Interviewer: What surface does this binder cover?

Designer: A patch on pyridoxamine 5'-phosphate oxidase from Iamiaceae, where strands with many small or nonpolar side chains lie beside helices and loops bearing charged ones. The minibinder, 88 residues long, covers it mainly with its third and fourth helices. All the structures and binding effects here are predicted by a model, and none is an experimental finding.

Interviewer: The target sequence, possibly one domain of the enzyme, is: MLTSDLVALLESGALIVGTVGPDGAPWAARGWGLDVLDDGARVRLLLPADDVVLLGHLASGAPVAVTAADVETLQAVQLKGRADGLAAATDDDRARSRRYTDGYHGAVLEVDDVPVELMERQVPVDLVRCEVAVDGVFDQTPGPGAGAPITGDRA

The starting binder is: MTFLEKLKELAETEDMKEKIEKILEWVEEQTDDDDDDDDDALYKAAQKFMAALFLHMYGEEGEKDPQDYRIFNAVDYAVVELDDRRRR

Predicted complex (target, then binder):
């Protein structure tokens, strides 16, 4: 079970998605929307449709790590699990991603001197929906407790 | 310059545009001289740096640097720039 604060962090924070291929090669990409499902047992991710490496790893059922971080405070939480299905994004998914992206970019502009045109170009043209079955939740906020489990033991 | 030495340099660079510039320069330094003007090779090098940074961010216990997330952003922006240069 996730607290409402952790759900809000996951659904609005800066998203980094990490995967590892069958040969052990790592990959990292951004997520562009996240909804917490089943009281935190699953999440639905919106991901760039043109990231063929990411989607190939997810389609193979490889382990996935999803990190959400508050852009201003750097409070961070990481979900670890396995991808459990890829599907074409619906119109509702695209609207959800737009709301996420508007909030994320607004937060970034308050704390970074990023070139605005690069930030606008960062947004993926097309999306894919991926559900992840969550195996563990970890605190990744910088500090002495980083890496500690929050809701489950994954030893 | 090693990966870890580059991360420390980037952590000490407060300005986001300057971080991006340093990443682009480092990517050029990590490619062969014959490939310096090959935007596809530069793009791939930046992607490898981003994956290595991801492993660094989640492979160390108790030593998370608040700058890691800003460095990841800078790498991502450099990847966007290089992707545009190579013409999709």

Call the best design so far the template. How does it respond to Asp15Tyr in a loop, with Phe72Val in helix 4?

Designer: That candidate ranks far worse, and the model cannot place it reliably. The binder's Phe72 lies against target Ile16, Ala28 and Arg30, and valine probably lacks the reach to fill that space. Removing Asp15 should ease repulsion from target Asp113, but the two effects can't be separated.

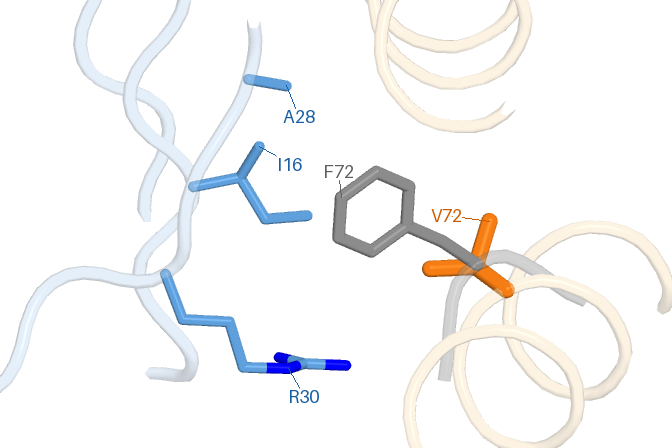
Phe72Val beside target Ile16, Ala28 and Arg30, with the old side chain gray, the new one orange and target residues blue. In every panel, a dashed line is a polar contact in that particular model; the discussion ignores those that don't recur across predictions.

Interviewer: What about Phe54Leu and Tyr58Ala, both in helix 3?

Designer: The pair ranks worse. Leucine keeps target Ile16 and Ala28 but loses Gly18, whose lack of a side chain leaves room for a ring. Alanine gives up the tyrosine's contact with target Thr67 and only grazes Ala65 and Gln78. The binder shifts and loses contacts with target Trp27, Arg30 and Arg121, suggesting that this aromatic bulk helps seat it.

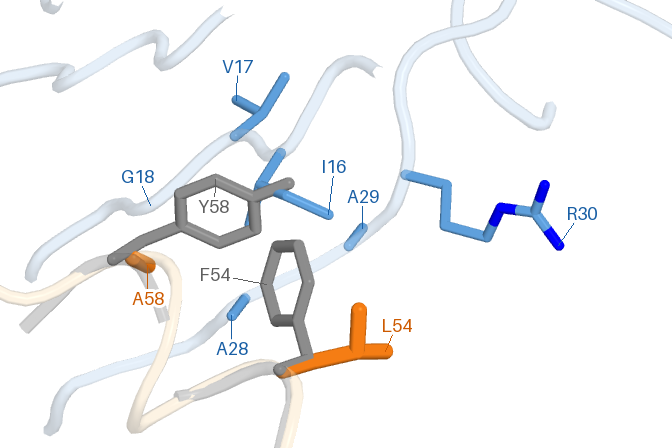
Phe54Leu and Tyr58Ala near target Ile16, Gly18 and Ala28, with the old binder laid onto the new pose.

Interviewer: And Gln47Arg in helix 3, with Asp68Phe in helix 4?

Designer: This one ranks far better and becomes the template. Like glutamine, arginine rests against target Trp27, but its long, positive side chain also makes a hydrogen bond to the backbone of Ala28 and a salt bridge with Asp51. Binder position 68 has no lasting target contact either way. Arginine is the likelier cause, though the substitutions arrive together.

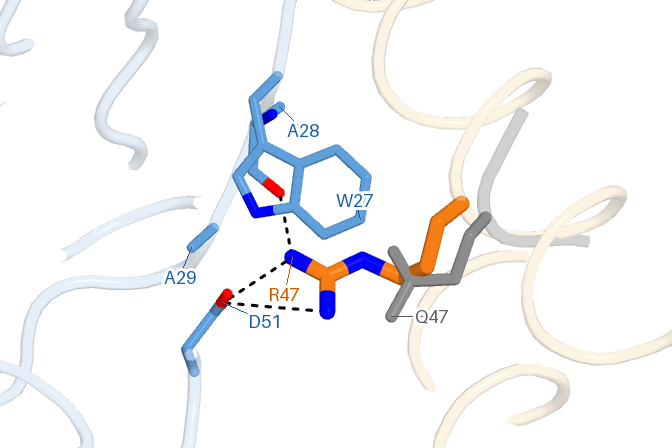
Gln47Arg with target Trp27, Ala28, Ala29 and Asp51.

Interviewer: On that template, how do Met50Arg in helix 3 and Asn73Met in helix 4 fare?

Designer: They rank far worse. The binder's Met50 makes nonpolar contact with target Ala28, while arginine hydrogen-bonds to its backbone instead, perhaps too little return for putting a charge there. Methionine at 73 cannot keep the asparagine's hydrogen bond to target Arg30, and merely brushes that residue, Val108 and Asp112. Binder Tyr69 also leaves target Pro142.

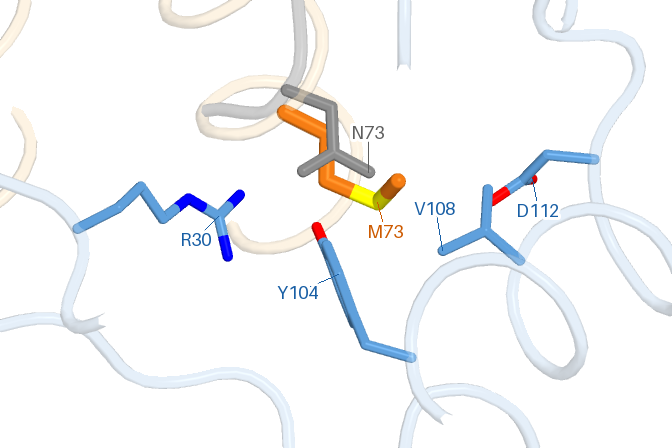
Asn73Met among target Arg30, Tyr104, Val108 and Asp112.

Interviewer: Take Arg47Asp together with Asp84Phe, in helix 4.

Designer: Far worse again, with no dependable binding position. Aspartate would put a negative charge where the arginine pairs with target Asp51, and phenylalanine cannot replace the salt bridge from binder Asp84 to target Arg121. Either change could be responsible.

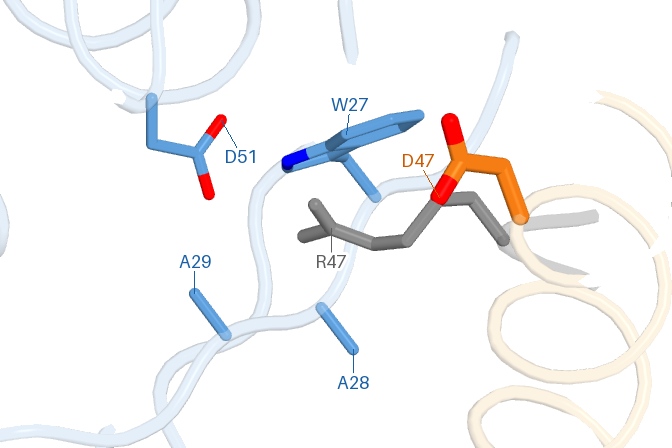
Arg47Asp with target Trp27, Ala28, Ala29 and Asp51.

Interviewer: What happens with Arg47Gln and, in helix 4, Tyr77Leu?

Designer: The candidate ranks far worse. Glutamine still touches target Trp27 but lacks the bonds to Ala28 and Asp51. The binder's Tyr77 spreads over a nonpolar patch of target Val114, Pro115 and Leu118, which leucine abandons for Gln122. Contacts with target Pro142 and Ala146 go too. Phe68 is still present, so it doesn't offset these changes.

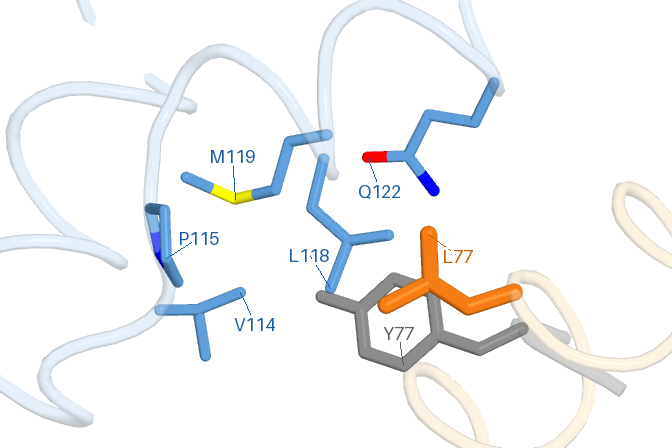
Tyr77Leu near target Val114, Pro115, Leu118 and Gln122.

Interviewer: Suppose the substitutions are Arg47Tyr and Met50Phe.

Designer: They rank far worse, and the predicted placement is uncertain. Tyrosine cannot form a salt bridge with target Asp51, and a rigid phenylalanine may fit against Ala28 less easily than flexible methionine. Without a trustworthy structure, both explanations are tentative.

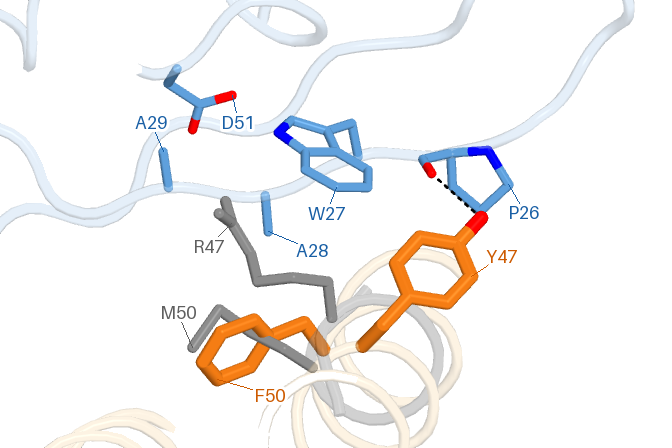
Arg47Tyr and Met50Phe by target Pro26, Trp27, Ala28 and Asp51.

Interviewer: How about Tyr77Asn with Asp84Tyr?

Designer: That ranks worse. Asparagine keeps target Leu118 and gains a hydrogen bond to Gln122, but loses Val114 and Pro115. Tyrosine at 84 leans against target Arg121 without the aspartate's charge pairing. Binder Met16 picks up Val114, apparently not enough to compensate.

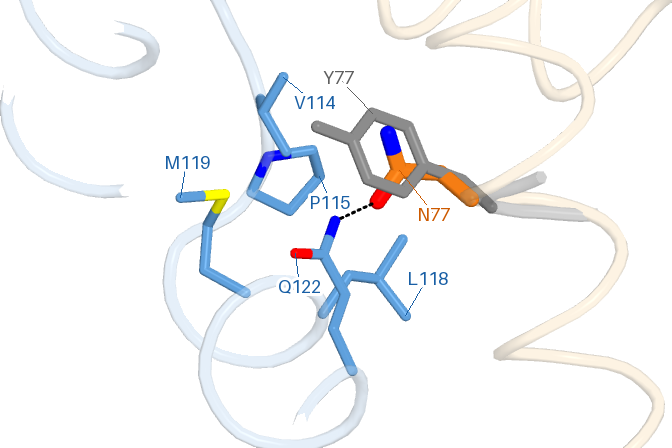
Tyr77Asn near target Val114, Pro115, Leu118 and Gln122.

Interviewer: And Lys17Leu in helix 2, with Tyr69Leu in helix 4?

Designer: These rank better, and both carry forward in the new template. Leu17 trades the lysine's contact with target Pro115 for a light touch on Leu118. Leu69 keeps target Ala69 but lets go of Leu74 and Pro142. Meanwhile target Gln122 gains a hydrogen bond from binder Asn73 and contact with Tyr77, while losing Val80. Helix 4 may sit more favorably, but the contacts don't clearly explain the gain or assign it to either leucine.

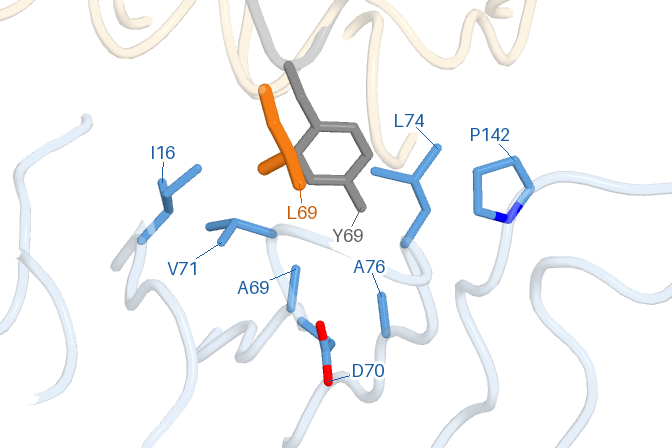
Tyr69Leu with target Ala69, Leu74, Pro142 and neighboring residues.

Interviewer: What does Asp15Ser do alongside Met50Arg?

Designer: The result ranks far worse. Binder position 15 stays out of sustained contact, while arginine again swaps nonpolar contact with target Ala28 for a backbone hydrogen bond. Binder Val80 regains target Gln122, but Asn73 loses its bond to it, and binder Pro66 leaves target Leu74. Suspicion falls on the arginine.

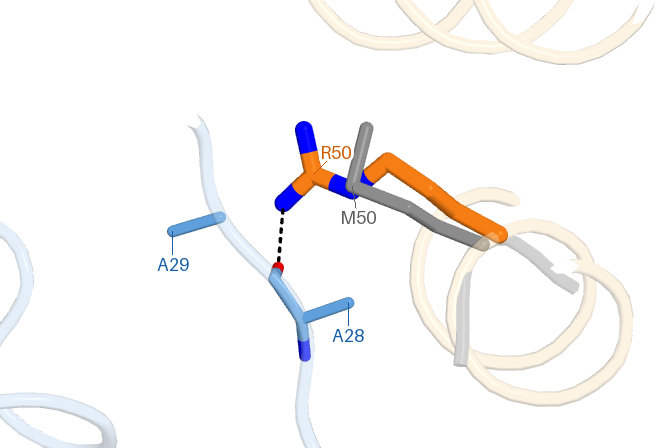
Met50Arg beside target Ala28 and Ala29.

Interviewer: And Met50Arg with Val80Thr, in helix 4?

Designer: It also ranks far worse, this time without a reliable pose. The template sets Met50 against target Ala28 and Val80 against target Arg121, and both substitutions add polarity. Met50Arg has now accompanied a large drop with different partners, suggesting that the site dislikes arginine, perhaps partly because binder Arg47 is a helical turn away.

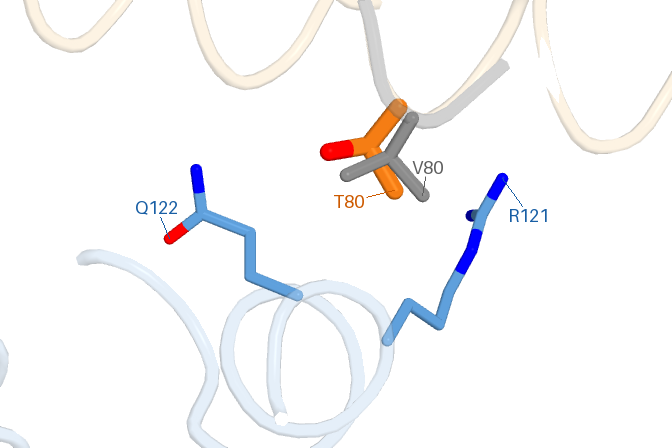
Val80Thr beside target Arg121 and Gln122.

Interviewer: Consider Lys64Gly, in the loop between helices 3 and 4, with Asp84Glu.

Designer: The ranking is about the same, so the template stays. Lysine lies along target Pro142 and Ala146, whereas glycine only skims Pro142, so that contact seems dispensable. Glutamate preserves the negative charge and the salt bridge to target Arg121.

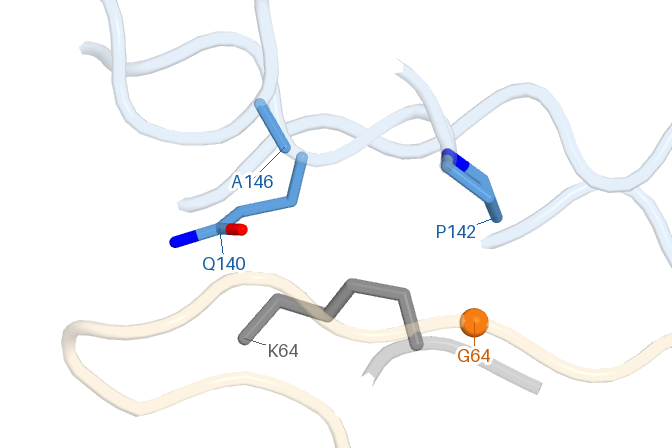
Lys64Gly near target Gln140, Pro142 and Ala146.

Interviewer: What about Leu42Lys in helix 3, with Asn73Gln?

Designer: They rank roughly level with the template. Neither residue at binder position 42 holds a target contact. The longer glutamine loses the hydrogen bonds to target Arg30 and Gln122, and only glances off Arg30, Tyr104 and Val108. Those bonds look less important than the structure suggests, so losing the Arg30 bond is a weak explanation for the earlier drop with Asn73Met.

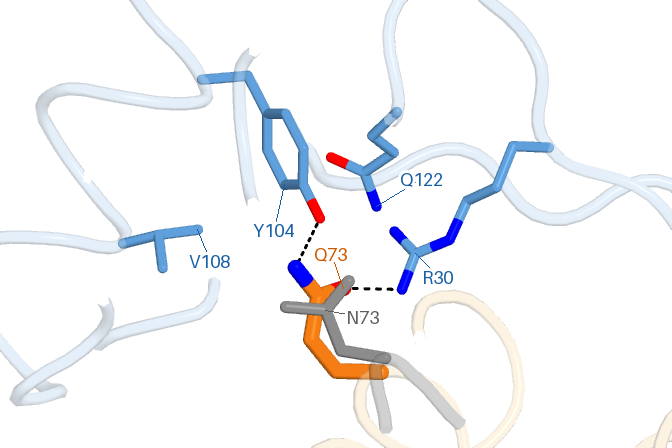
Asn73Gln among target Arg30, Tyr104, Val108 and Gln122.

Interviewer: How does Lys64Gly do with Val80Thr?

Designer: There is little change in rank. Glycine again keeps just a faint contact with target Pro142. Threonine, branched like valine and similar in size, still rests against target Arg121. Its tolerance here points further to Met50Arg as the problem in their earlier pairing.

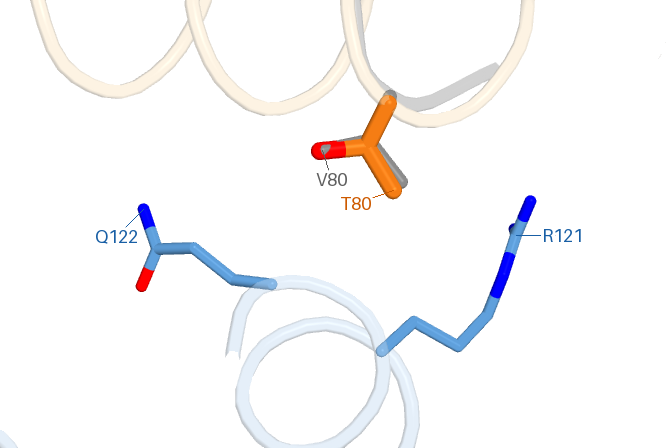
Val80Thr with target Arg121 and Gln122.

Interviewer: And Met16Lys in helix 2, with Asp76Glu in helix 4?

Designer: This candidate ranks worse. Lysine keeps target Val114 and forms a salt bridge with Asp112, but binder Arg70 loses its own bridge to that residue. Glutamate keeps target Arg30 but drops the hydrogen bond to Gln122. Binder Met50 and Leu69 also part from target Ala28 and Ala69. The extra length at 76 may disturb the fit, or the lysine may compete with Arg70.

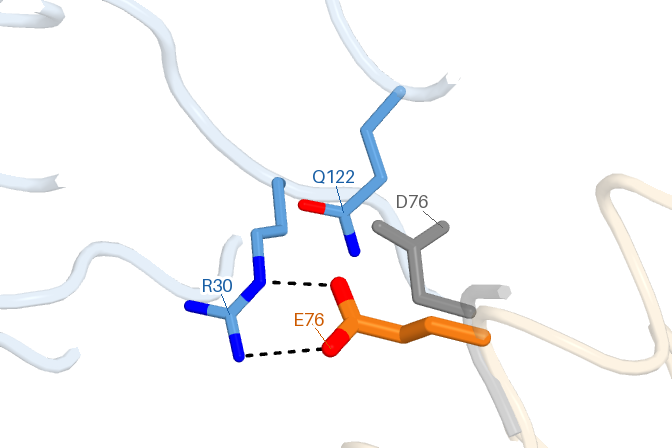
Asp76Glu with target Arg30 and Gln122.

Interviewer: Which design comes out best overall?

Designer: The one carrying Gln47Arg, Asp68Phe, Lys17Leu and Tyr69Leu. It ranks far better than the start, and its interface is predicted with confidence.

Its sequence is: MTFLEKLKELAETEDMLEKIEKILEWVEEQTDDDDDDDDDALYKAARKFMAALFLHMYGEEGEKDPQFLRIFNAVDYAVVELDDRRRR

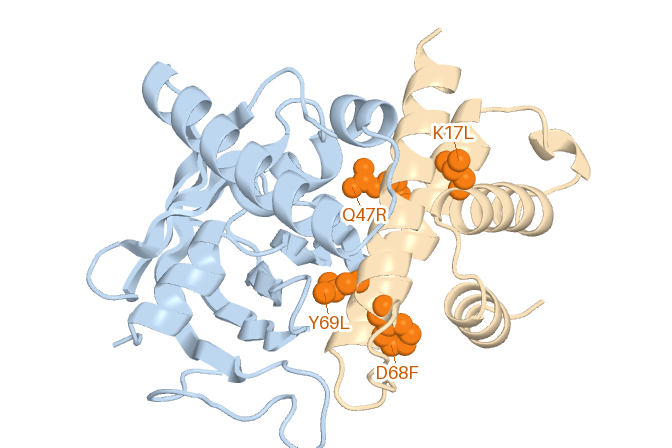
The final complex, with the target pale blue, the binder pale orange and side chains that differ from the start as orange spheres.

Interviewer: So what does this target want from a binder?

Designer: The predictions favor nonpolar coverage of its strands, with matched charges around them, though paired substitutions leave individual contributions inferred. On the binder, that means arginine at 47, reaching target Trp27, Ala28 and Asp51, and methionine at 50 against Ala28. It means aromatic rings at 54, 58 and 72 over target Ile16, Gly18, Ala28 and Thr67, and tyrosine at 77 over Val114 and Leu118. Aspartate at binder position 76 suits target Arg30 and Gln122, and either acidic residue at 84 suits Arg121.

Leucines at binder positions 17 and 69 are favored as a pair, while 64, 73 and 80 tolerate glycine, glutamine and threonine, respectively. The predictions argue against replacing Arg47, putting arginine at 50, shrinking the rings at 54, 58, 72 or 77, or removing the negative charge at 84.